Substitutions in an antibody Fv against a polyketide cyclase family protein

The target is a Hyphomicrobiales protein annotated as polyketide cyclase / dehydrase and lipid transport.

Target sequence, possibly one domain of the protein: MAVNFQVVGIFYKTQVDLGQVGGNTVGDIIEYLYRADPTFYRSYMIADGNQIISMLGVRQVNPFSGRTGIQYPAGFYGLTQTFTSPTPNPYTVWQYYLSDQNNVRQPTSGDLSYTQAQVQDGWSIIWRLVTILNGPGNLSKRLKQFDTKLVTDLTGTP

Starting antibody Fv, numbered sequentially along each chain: VH: EVQLVQSGAEVKKPGASVKVSCKASGYTFTSNYIHWVRQAPGQGLEWIGGINPNVGKTFYRRKFQGRVTMTADTSTSTVYMELSSLRSEDTAVYYCARAIDGFGALDYWGQGTLVTVSS VL: DVQVTQSPSSLSASVGDRVTITCRSSESSSSGNLRATWSWYLHKPGKAPQLLIYEDTNRYSGVPDRFSGSGSGTDFTLTISSLQPEDFATYYCQQSRLYTSTFGQGTKVEIK

Computed backbone of the complex, before any changes:
Amino acid sequence: MAVNFQVVGIFYKTQVDLGQVGGNTVGDIIEYLYRADPTFYRSYMIADGNQIISMLGVRQVNPFSGRTGIQYPAGFYGLTQTFTSPTPNPYTVWQYYLSDQNNVRQPTSGDLSYTQAQVQDGWSIIWRLVTILNGPGNLSKRLKQFDTKLVTDLTGTP
Amino acid sequence: EVQLVQSGAEVKKPGASVKVSCKASGYTFTSNYIHWVRQAPGQGLEWIGGINPNVGKTFYRRKFQGRVTMTADTSTSTVYMELSSLRSEDTAVYYCARAIDGFGALDYWGQGTLVTVSS
Amino acid sequence: DVQVTQSPSSLSASVGDRVTITCRSSESSSSGNLRATWSWYLHKPGKAPQLLIYEDTNRYSGVPDRFSGSGSGTDFTLTISSLQPEDFATYYCQQSRLYTSTFGQGTKVEIK
Repeated sequence: MAVNFQVVGIFYKTQVDLGQVGGNTVGDIIEYLYRADPTFYRSYMIADGNQIISMLGVRQVNPFSGRTGIQYPAGFYGLTQTFTSPTPNPYTVWQYYLSDQNNVRQPTSGDLSYTQAQVQDGWSIIWRLVTILNGPGNLSKRLKQFDTKLVTDLTGTP
Repeated sequence: EVQLVQSGAEVKKPGASVKVSCKASGYTFTSNYIHWVRQAPGQGLEWIGGINPNVGKTFYRRKFQGRVTMTADTSTSTVYMELSSLRSEDTAVYYCARAIDGFGALDYWGQGTLVTVSS
Repeated sequence: DVQVTQSPSSLSASVGDRVTITCRSSESSSSGNLRATWSWYLHKPGKAPQLLIYEDTNRYSGVPDRFSGSGSGTDFTLTISSLQPEDFATYYCQQSRLYTSTFGQGTKVEIK
């Protein structure tokens, strides 16, 4: 049974075998995909001792259709968060969400860096670029508030 | 406050085995791979392999395949590296190090363990 | 196994000099798409190595901005824009790939 991995906003969806990943965290999966899937791209940075994703992207090699049926050309589709120092208002951050094999949303993603978030066979990982209005200016507080309702949310749901 | 503390120096004869320990503290032990790197006298750094301590998955440089075994004990937050069939060219300082991203950026290192192989 | 060639093997320089160290992957025949990342380390006798650059170009926490990483593909470079007394050490690059890693042989930076 595989783990589902999806990045909303860049049109990337795949499945991974944890045996091939050689680990079971969201971070392990991202590092595996970056090296094993030549279409997948990521950038991360270390801020205040925390590893955070800054960019997620995919190089699409075939034309594809979006929500409206409009065909999108092949090319690179990537999004970079705007969380910086000084912190703008609003800002965007990449946020992960976990669901178990029964599609039940898991509550533990709020306090954990993606490098520490564990997953199991059959689970789903969904990354969304989330807009934060009037949010905290440091990474530790931001991680604890990942489900806060905001003015703009690229996912449409948390 | 991340620390990796290794076991003490060892002197071994050719053909023996050595087991070096690396005790981690100051972070969630199971969240990061541990890699092993050695440096023989007058030589550069040489990567030996790594382990994911949460699931026990190991990755070894081909040169060491069949002679090296890495294990992890999550109850003591300790990783072990055992090298068998020792030769004089295995004389080196052995380091454990924590990987940021799983596969190679090593941000915290142990103090090193000198293993001397002599007849 | 992928080999990494680091050059020069040693150099002599004065405080304030710009120093450049280059690493190249000797593996040219990898089938399919090859993705690798590069790290750089400073190593002084009697101490553990210290991470300087991760992810090709990112400075690790606390590393001065005189250190920079650059390059693409198989060729990567560490630059020290203005050498300081504490920078006299041996430097190593590291290439990391899926389930494997390789260090360069080292570059000893000595005072002229």

Both the complexes and the binding outcomes described here are computed predictions rather than measurements.

Trial 1 changes heavy-chain Ser31 to Ile, heavy-chain Asn54 to Phe and light-chain Leu98 to Ile, and is predicted to impair binding severely relative to the starting design. Originally, heavy-chain Asn54 hydrogen-bonds to target Asn24, heavy-chain Ser31 grazes target Thr115 and Gln116, and light-chain Leu98 rests against target Tyr32 and Arg35. A Phe side chain cannot make that hydrogen bond, and the branching of Ile may fit less well than Leu. The variant cannot be placed reliably on the target, so these reasons remain inferences.

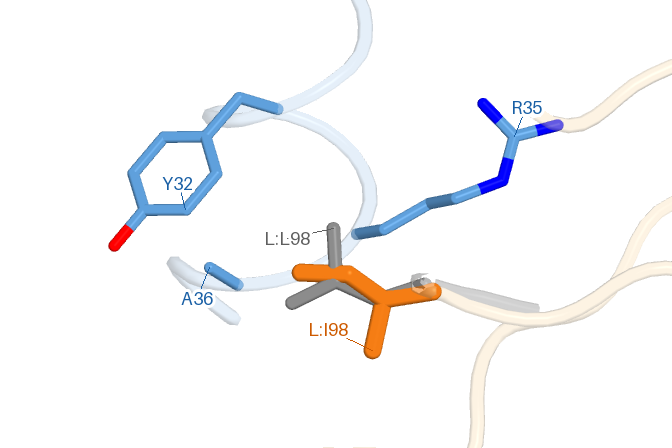
Light-chain Leu98 to Ile with target Tyr32, Arg35 and Ala36, showing the old side chain in gray, the new one in orange and target residues in blue. Dashes in these pictures mark polar contacts in a single prediction; the description keeps to bonds found in a majority of the models.

Trial 2 combines heavy-chain Phe59 to Gln with light-chain Arg35 to Met and Tyr54 to Leu. The calculation strongly disfavors the set and yields no dependable complex. In the starting design, light-chain Arg35 hydrogen-bonds to the backbone of target Tyr34, Pro38 and Phe40, while light-chain Tyr54 lies against target Tyr44 and Ile46. Met lacks the hydrogen-bond donors of Arg, and Leu lacks a broad aromatic face, so either loss could matter. Heavy-chain Phe59 has no consistent contact to lose.

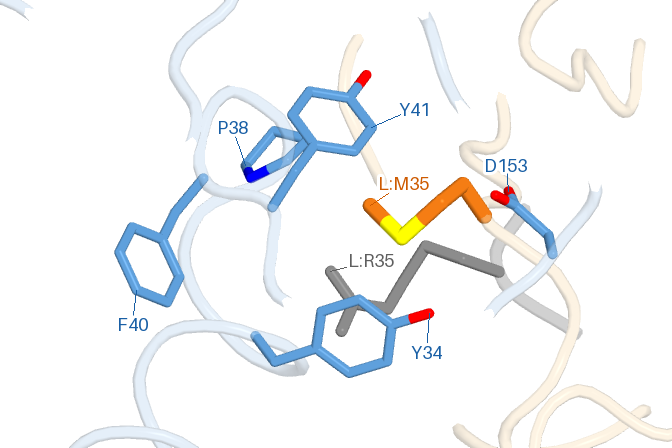
Light-chain Arg35 to Met with target Tyr34, Pro38, Phe40 and Tyr41, the old binder overlaid on the new pose.

In trial 3, heavy-chain Asn52 to Asp and light-chain Thr37 to Ala are expected to reduce affinity sharply. Heavy-chain Asn52 originally hydrogen-bonds to the backbone of target Gly22, and light-chain Thr37 to target Arg35. Asp cannot donate to a backbone carbonyl and Ala has no hydroxyl, which may explain the result, although the new contacts are uncertain.

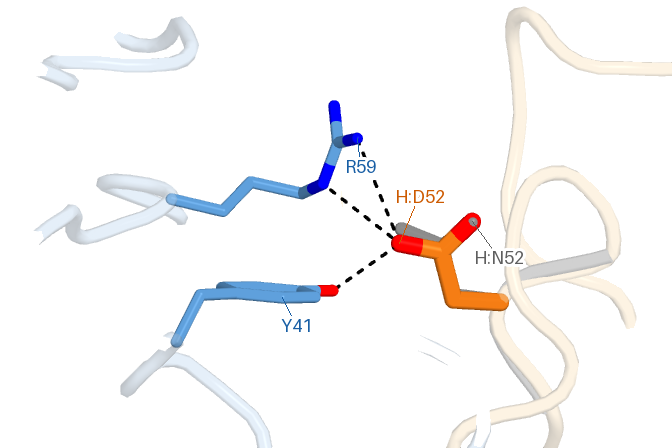
Heavy-chain Asn52 to Asp with target Tyr41 and Arg59, the old binder overlaid on the new pose.

Trial 4 introduces heavy-chain Ile100 to Phe with light-chain Asn33 to Val and Leu98 to Gln. Together they are expected to hurt considerably, and no clear binding mode emerges. Beforehand, heavy-chain Ile100 sits against target Tyr44, and light-chain Asn33 has no lasting contact. Phe may crowd that site, while polar Gln may be a poorer partner than Leu for the ring of target Tyr32 and the aliphatic stem of target Arg35.

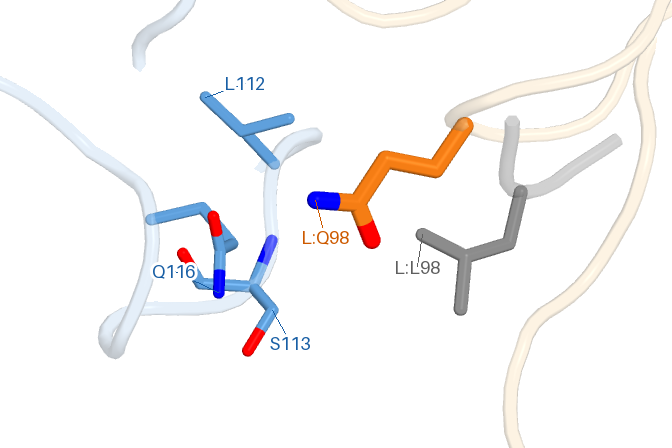
Light-chain Leu98 to Gln with target Leu112, Ser113 and Gln116, the old binder overlaid on the new pose.

Trial 5 makes heavy-chain Tyr33 to Asn, heavy-chain Phe59 to His and light-chain Leu98 to Tyr, and is predicted to impair binding greatly. Heavy-chain Tyr33 initially hydrogen-bonds to the backbone of target Gly22, which the shorter Asn probably cannot reach. Tyr at light-chain position 98 may also be too bulky beside target Tyr32 and Arg35. The modeled complex is too uncertain to confirm either idea.

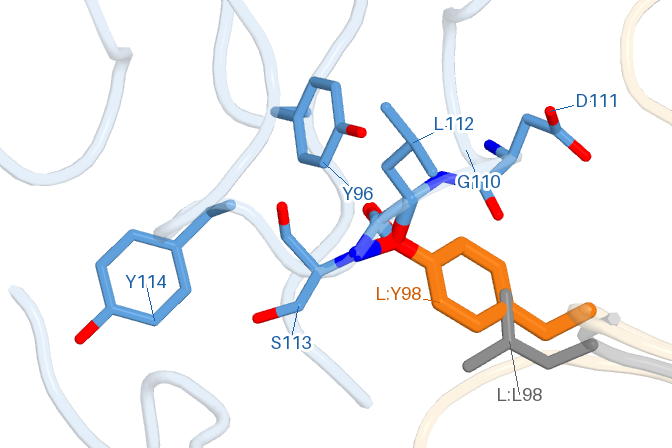
Light-chain Leu98 to Tyr with target Tyr96 and Gly110 through Tyr114, the old binder overlaid on the new pose.

In trial 6, light-chain Glu55 to Phe, Arg97 to Tyr and Leu98 to Tyr are heavily disfavored by the calculation, leaving the binder's position unresolved. Light-chain Glu55 starts near the like charge of target Glu31, but it also forms a salt bridge with target Arg42 and contacts target Tyr44. Losing the bridge may outweigh any relief from repulsion. Light-chain Arg97 only brushes target Arg35, whereas replacing light-chain Leu98 again puts a closer contact at risk.

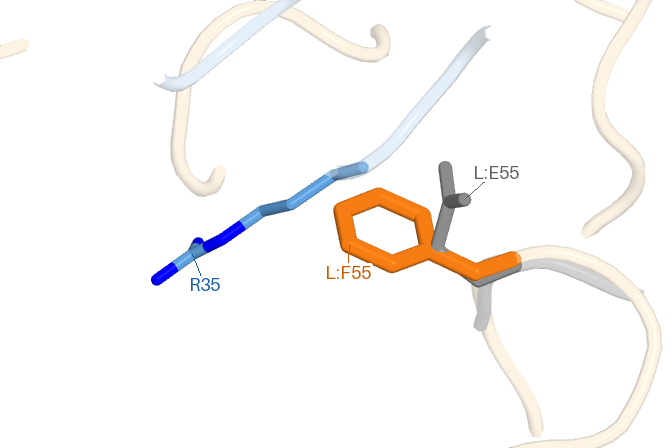
Light-chain Glu55 to Phe with target Arg35, the old binder overlaid on the new pose.

Trial 7 joins heavy-chain Ile100 to Tyr with light-chain Ser96 to Phe and Arg97 to Asp. A large reduction in affinity is expected. Heavy-chain Ile100 originally meets target Tyr44, and both light-chain residues skim target Arg35. The added rings may not fit, but without a trustworthy complex their effect and that of the charge reversal remain unclear.

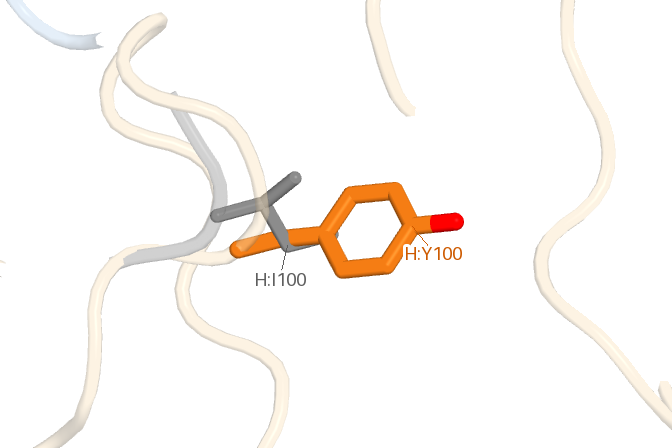
Heavy-chain Ile100 to Tyr, the old binder overlaid on the new pose, with no target residue near enough to draw.

Trial 8, light-chain Tyr54 to Asp and Tyr99 to Phe, is expected to hurt badly. Asp puts a charge where a ring covered target Tyr44 and Ile46, and Phe removes the hydroxyl that presumably links light-chain Tyr99 to the backbone of target Gln20. Either could contribute, as the new arrangement is poorly defined. The starting sequence remains the best design so far.

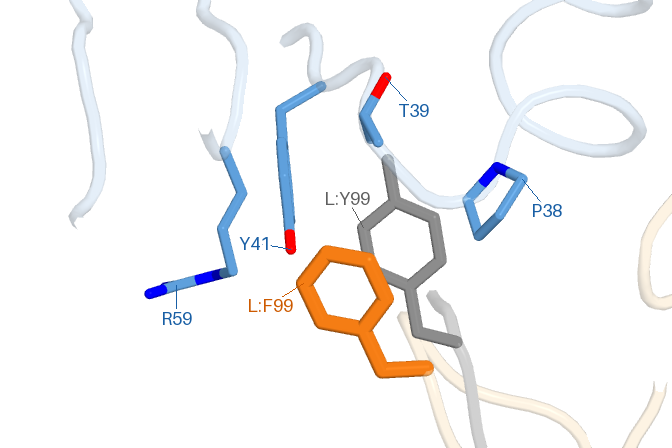
Light-chain Tyr99 to Phe with target Pro38, Thr39, Tyr41 and Arg59, the old binder overlaid on the new pose.

Trial 9 changes light-chain Gly32 to Ser and Asn33 to Lys, and is predicted to improve binding. Neither position contacts the target consistently before or after, so the contacts do not explain the gain. Replacing a flexible Gly might steady the loop that carries light-chain Arg35. Both substitutions are carried forward.

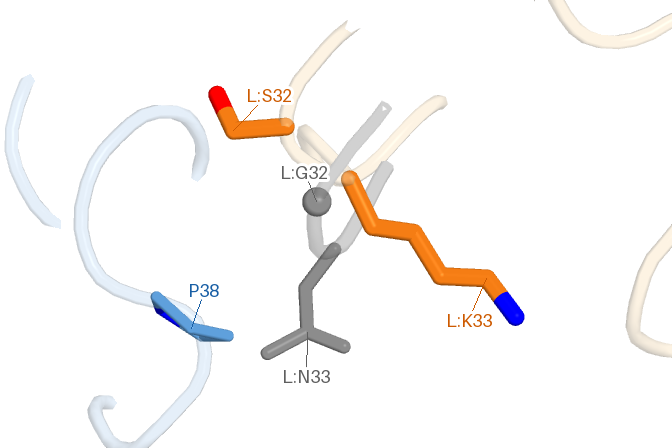
Light-chain Asn33 to Lys and Gly32 to Ser with target Pro38.

Trial 10 combines heavy-chain Ser31 to Gly and Asp101 to Arg with light-chain Arg35 to Leu. The calculation strongly disfavors them and gives no reliable placement. In the best design so far, heavy-chain Ser31 contacts target Gln116, and heavy-chain Asp101 forms salt bridges with target Arg35 and Arg42, which would likely repel an incoming Arg. The Leu side chain also cannot reproduce the hydrogen bonds from light-chain Arg35 to the target backbone, so the loss has several possible sources.

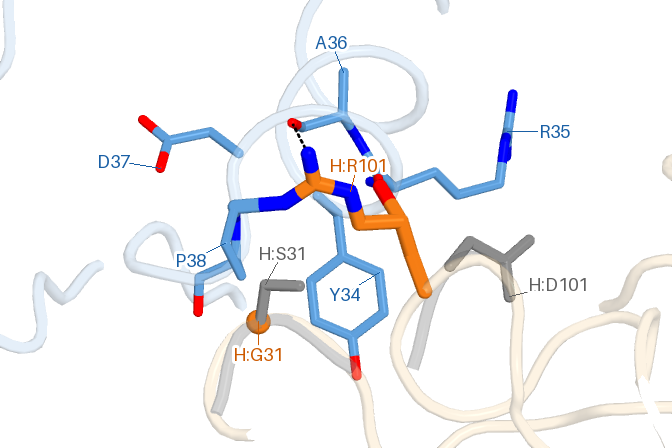
Heavy-chain Asp101 to Arg and Ser31 to Gly with target Tyr34 through Pro38, the old binder overlaid on the new pose.

In trial 11, heavy-chain Asp101 to Val, Phe103 to Tyr and Ala105 to Pro are expected to enhance affinity. Val gives up the salt bridges and a hydrogen bond to target Tyr44, yet stays against target Glu31 and Tyr44 without placing a negative charge beside the former. A neutral side chain may therefore suit this patch of mixed charge better than Asp or Arg.

Heavy-chain Tyr103 only grazes target Val21 and Arg35, whereas Phe lay against target Glu31 and Arg35. Heavy-chain Pro105 gains a faint contact with target Tyr44 and may stiffen the loop. Elsewhere, hydrogen bonds appear from heavy-chain Asn52 to target Asp28 and from the light-chain Ser96 backbone to target Arg35, while light-chain Tyr99 loses its bond to the target Val21 backbone. All three substitutions are kept, though their separate effects are unknown.

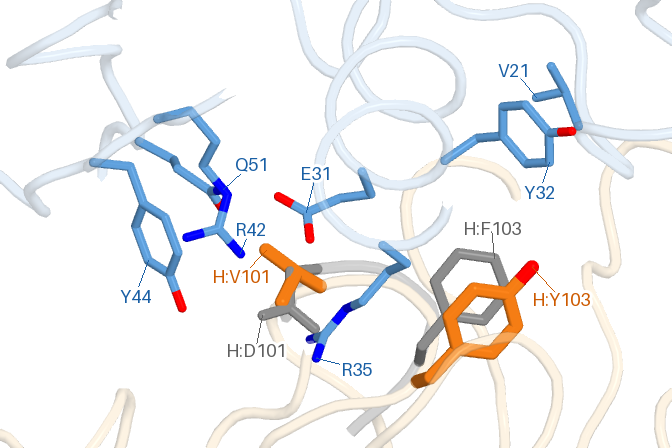
Heavy-chain Asp101 to Val and Phe103 to Tyr with target Val21, Glu31, Arg35, Arg42 and Tyr44.

Trial 12 makes light-chain Glu55 to Phe and Tyr99 to Val, and is predicted to impair binding severely. Phe cannot keep the salt bridge to target Arg42, and Val cannot replace the hydrogen bonds from Tyr to the backbone and side chain of target Gln20. The new contacts are unresolved, but the result agrees with trials 6 and 8 in suggesting that these polar groups matter.

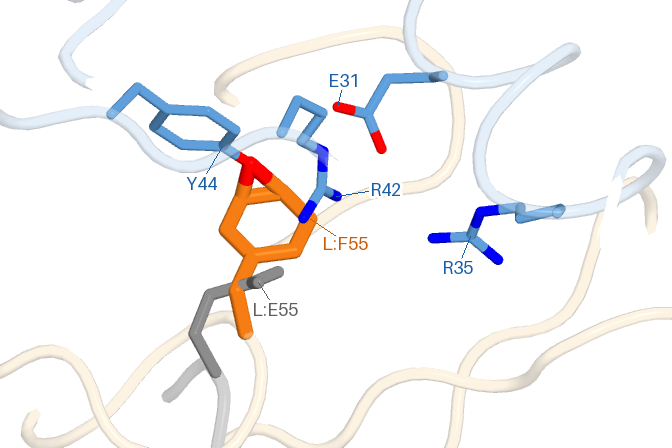
Light-chain Glu55 to Phe with target Glu31, Arg35, Arg42 and Tyr44.

Trial 13 pairs heavy-chain Tyr103 to Phe, a reversion, with heavy-chain Asp107 to Leu, and is favored by the calculation. The restored Phe only brushes target Arg35. Leu settles against target Ile46, where Asp had no stable contact, and this nonpolar pairing is a plausible but unisolated source of the gain. Nearby, heavy-chain Ile100 and Val101 both leave target Tyr44, the former meeting target Gln51 and Thr115 and the latter target Gly27. Heavy-chain Asn52 loses its bond to target Asp28. Both substitutions enter the best design so far.

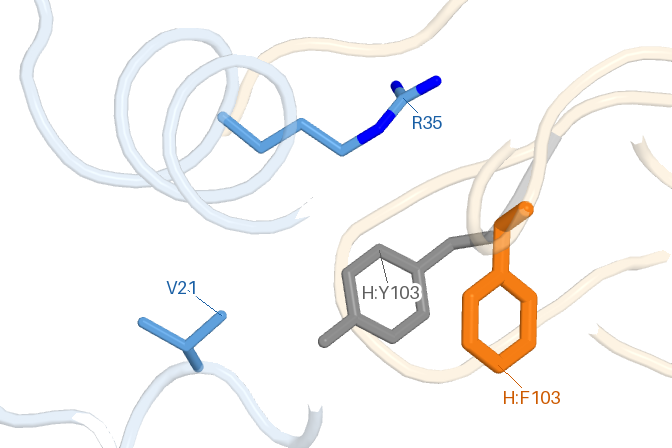
Heavy-chain Tyr103 to Phe with target Val21 and Arg35.

In trial 14, heavy-chain Tyr33 to Asn and Gly102 to Lys are expected to reduce affinity greatly. Where Gly scarcely reached target Asp28, Lys forms a salt bridge with it and also contacts target Glu31. However, Asn retains neither the hydrogen bonds from Tyr to target Asp28 and the target Gly22 backbone nor its packing. Heavy-chain Ile100 loses target Thr115, heavy-chain Leu107 loses target Ile46, and light-chain Arg35 loses its backbone hydrogen bond to target Arg35. The new salt bridge apparently cannot offset this disruption.

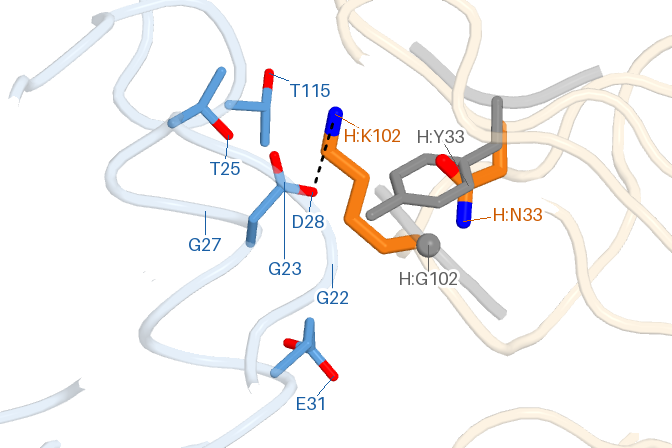
Heavy-chain Gly102 to Lys and Tyr33 to Asn with target Gly22, Gly27, Asp28, Glu31 and Thr115.

Trial 15 changes heavy-chain Ile100 to Phe and Leu107 to Arg, which together are expected to hurt. Phe keeps target Gln51 and trades target Thr115 for Ile46 and Gly49, while Arg makes no consistent contact. Hydrogen bonds form from heavy-chain Thr30 to target Gln118, the heavy-chain Gly102 backbone to target Asp28, and light-chain Ser61 to the target Ile46 backbone. Meanwhile, heavy-chain Asn52 loses its bond to target Gly22, and heavy-chain Val55 leaves target Gly23. These losses and the missing Leu contact may outweigh the additions, and neither substitution is kept.

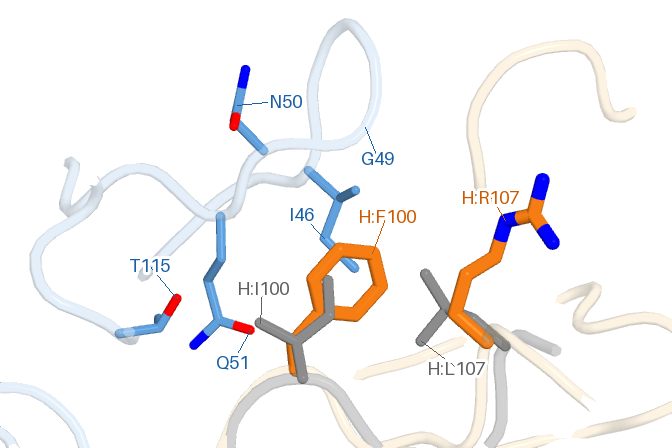
Heavy-chain Ile100 to Phe and Leu107 to Arg with target Ile46, Gly49, Asn50, Gln51 and Thr115.

The best design overall comes from trial 13 and is predicted to bind far better than the start. It carries light-chain Gly32 to Ser and Asn33 to Lys, with heavy-chain Asp101 to Val, Ala105 to Pro and Asp107 to Leu.

Final sequence: VH: EVQLVQSGAEVKKPGASVKVSCKASGYTFTSNYIHWVRQAPGQGLEWIGGINPNVGKTFYRRKFQGRVTMTADTSTSTVYMELSSLRSEDTAVYYCARAIVGFGPLLYWGQGTLVTVSS VL: DVQVTQSPSSLSASVGDRVTITCRSSESSSSSKLRATWSWYLHKPGKAPQLLIYEDTNRYSGVPDRFSGSGSGTDFTLTISSLQPEDFATYYCQQSRLYTSTFGQGTKVEIK

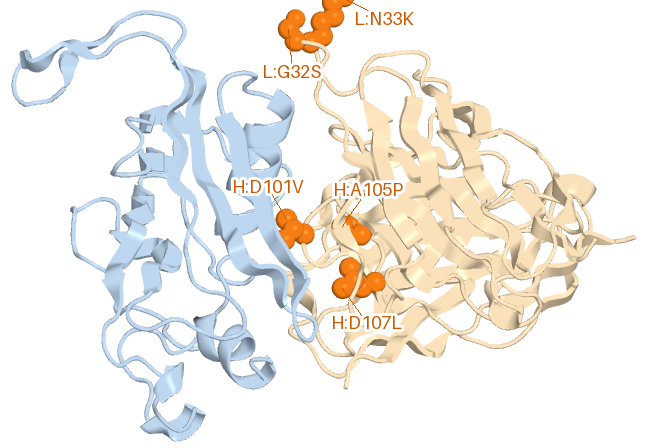
The final complex, with the target in pale blue, the binder in pale orange and side chains that differ from the start as orange spheres.

The predictions favor a binder that keeps its polar anchors. In the light chain, these are Arg35 for the backbone of target Tyr34, Pro38 and Phe40, Thr37 for target Arg35, acidic Glu55 for target Arg42, and Tyr99 for target Gln20. In the heavy chain, they are Tyr33 for target Gly22 and Asp28, and the amides Asn52 and Asn54 for target Gly22 and Asn24.

Around these anchors, the predictions favor an aromatic ring at light-chain position 54 over target Tyr44 through Ile46, and Leu at light-chain position 98 against target Tyr32 and Arg35. They also favor aliphatic side chains at heavy-chain positions 100, 101 and 107, including a neutral one beside target Glu31 and one that reaches target Ile46. They disfavor combinations that strip the anchors' polar groups, put rings at heavy-chain position 100, or add positive charge at heavy-chain positions 101, 102 or 107. Because every trial changes several residues, each positional preference remains an inference.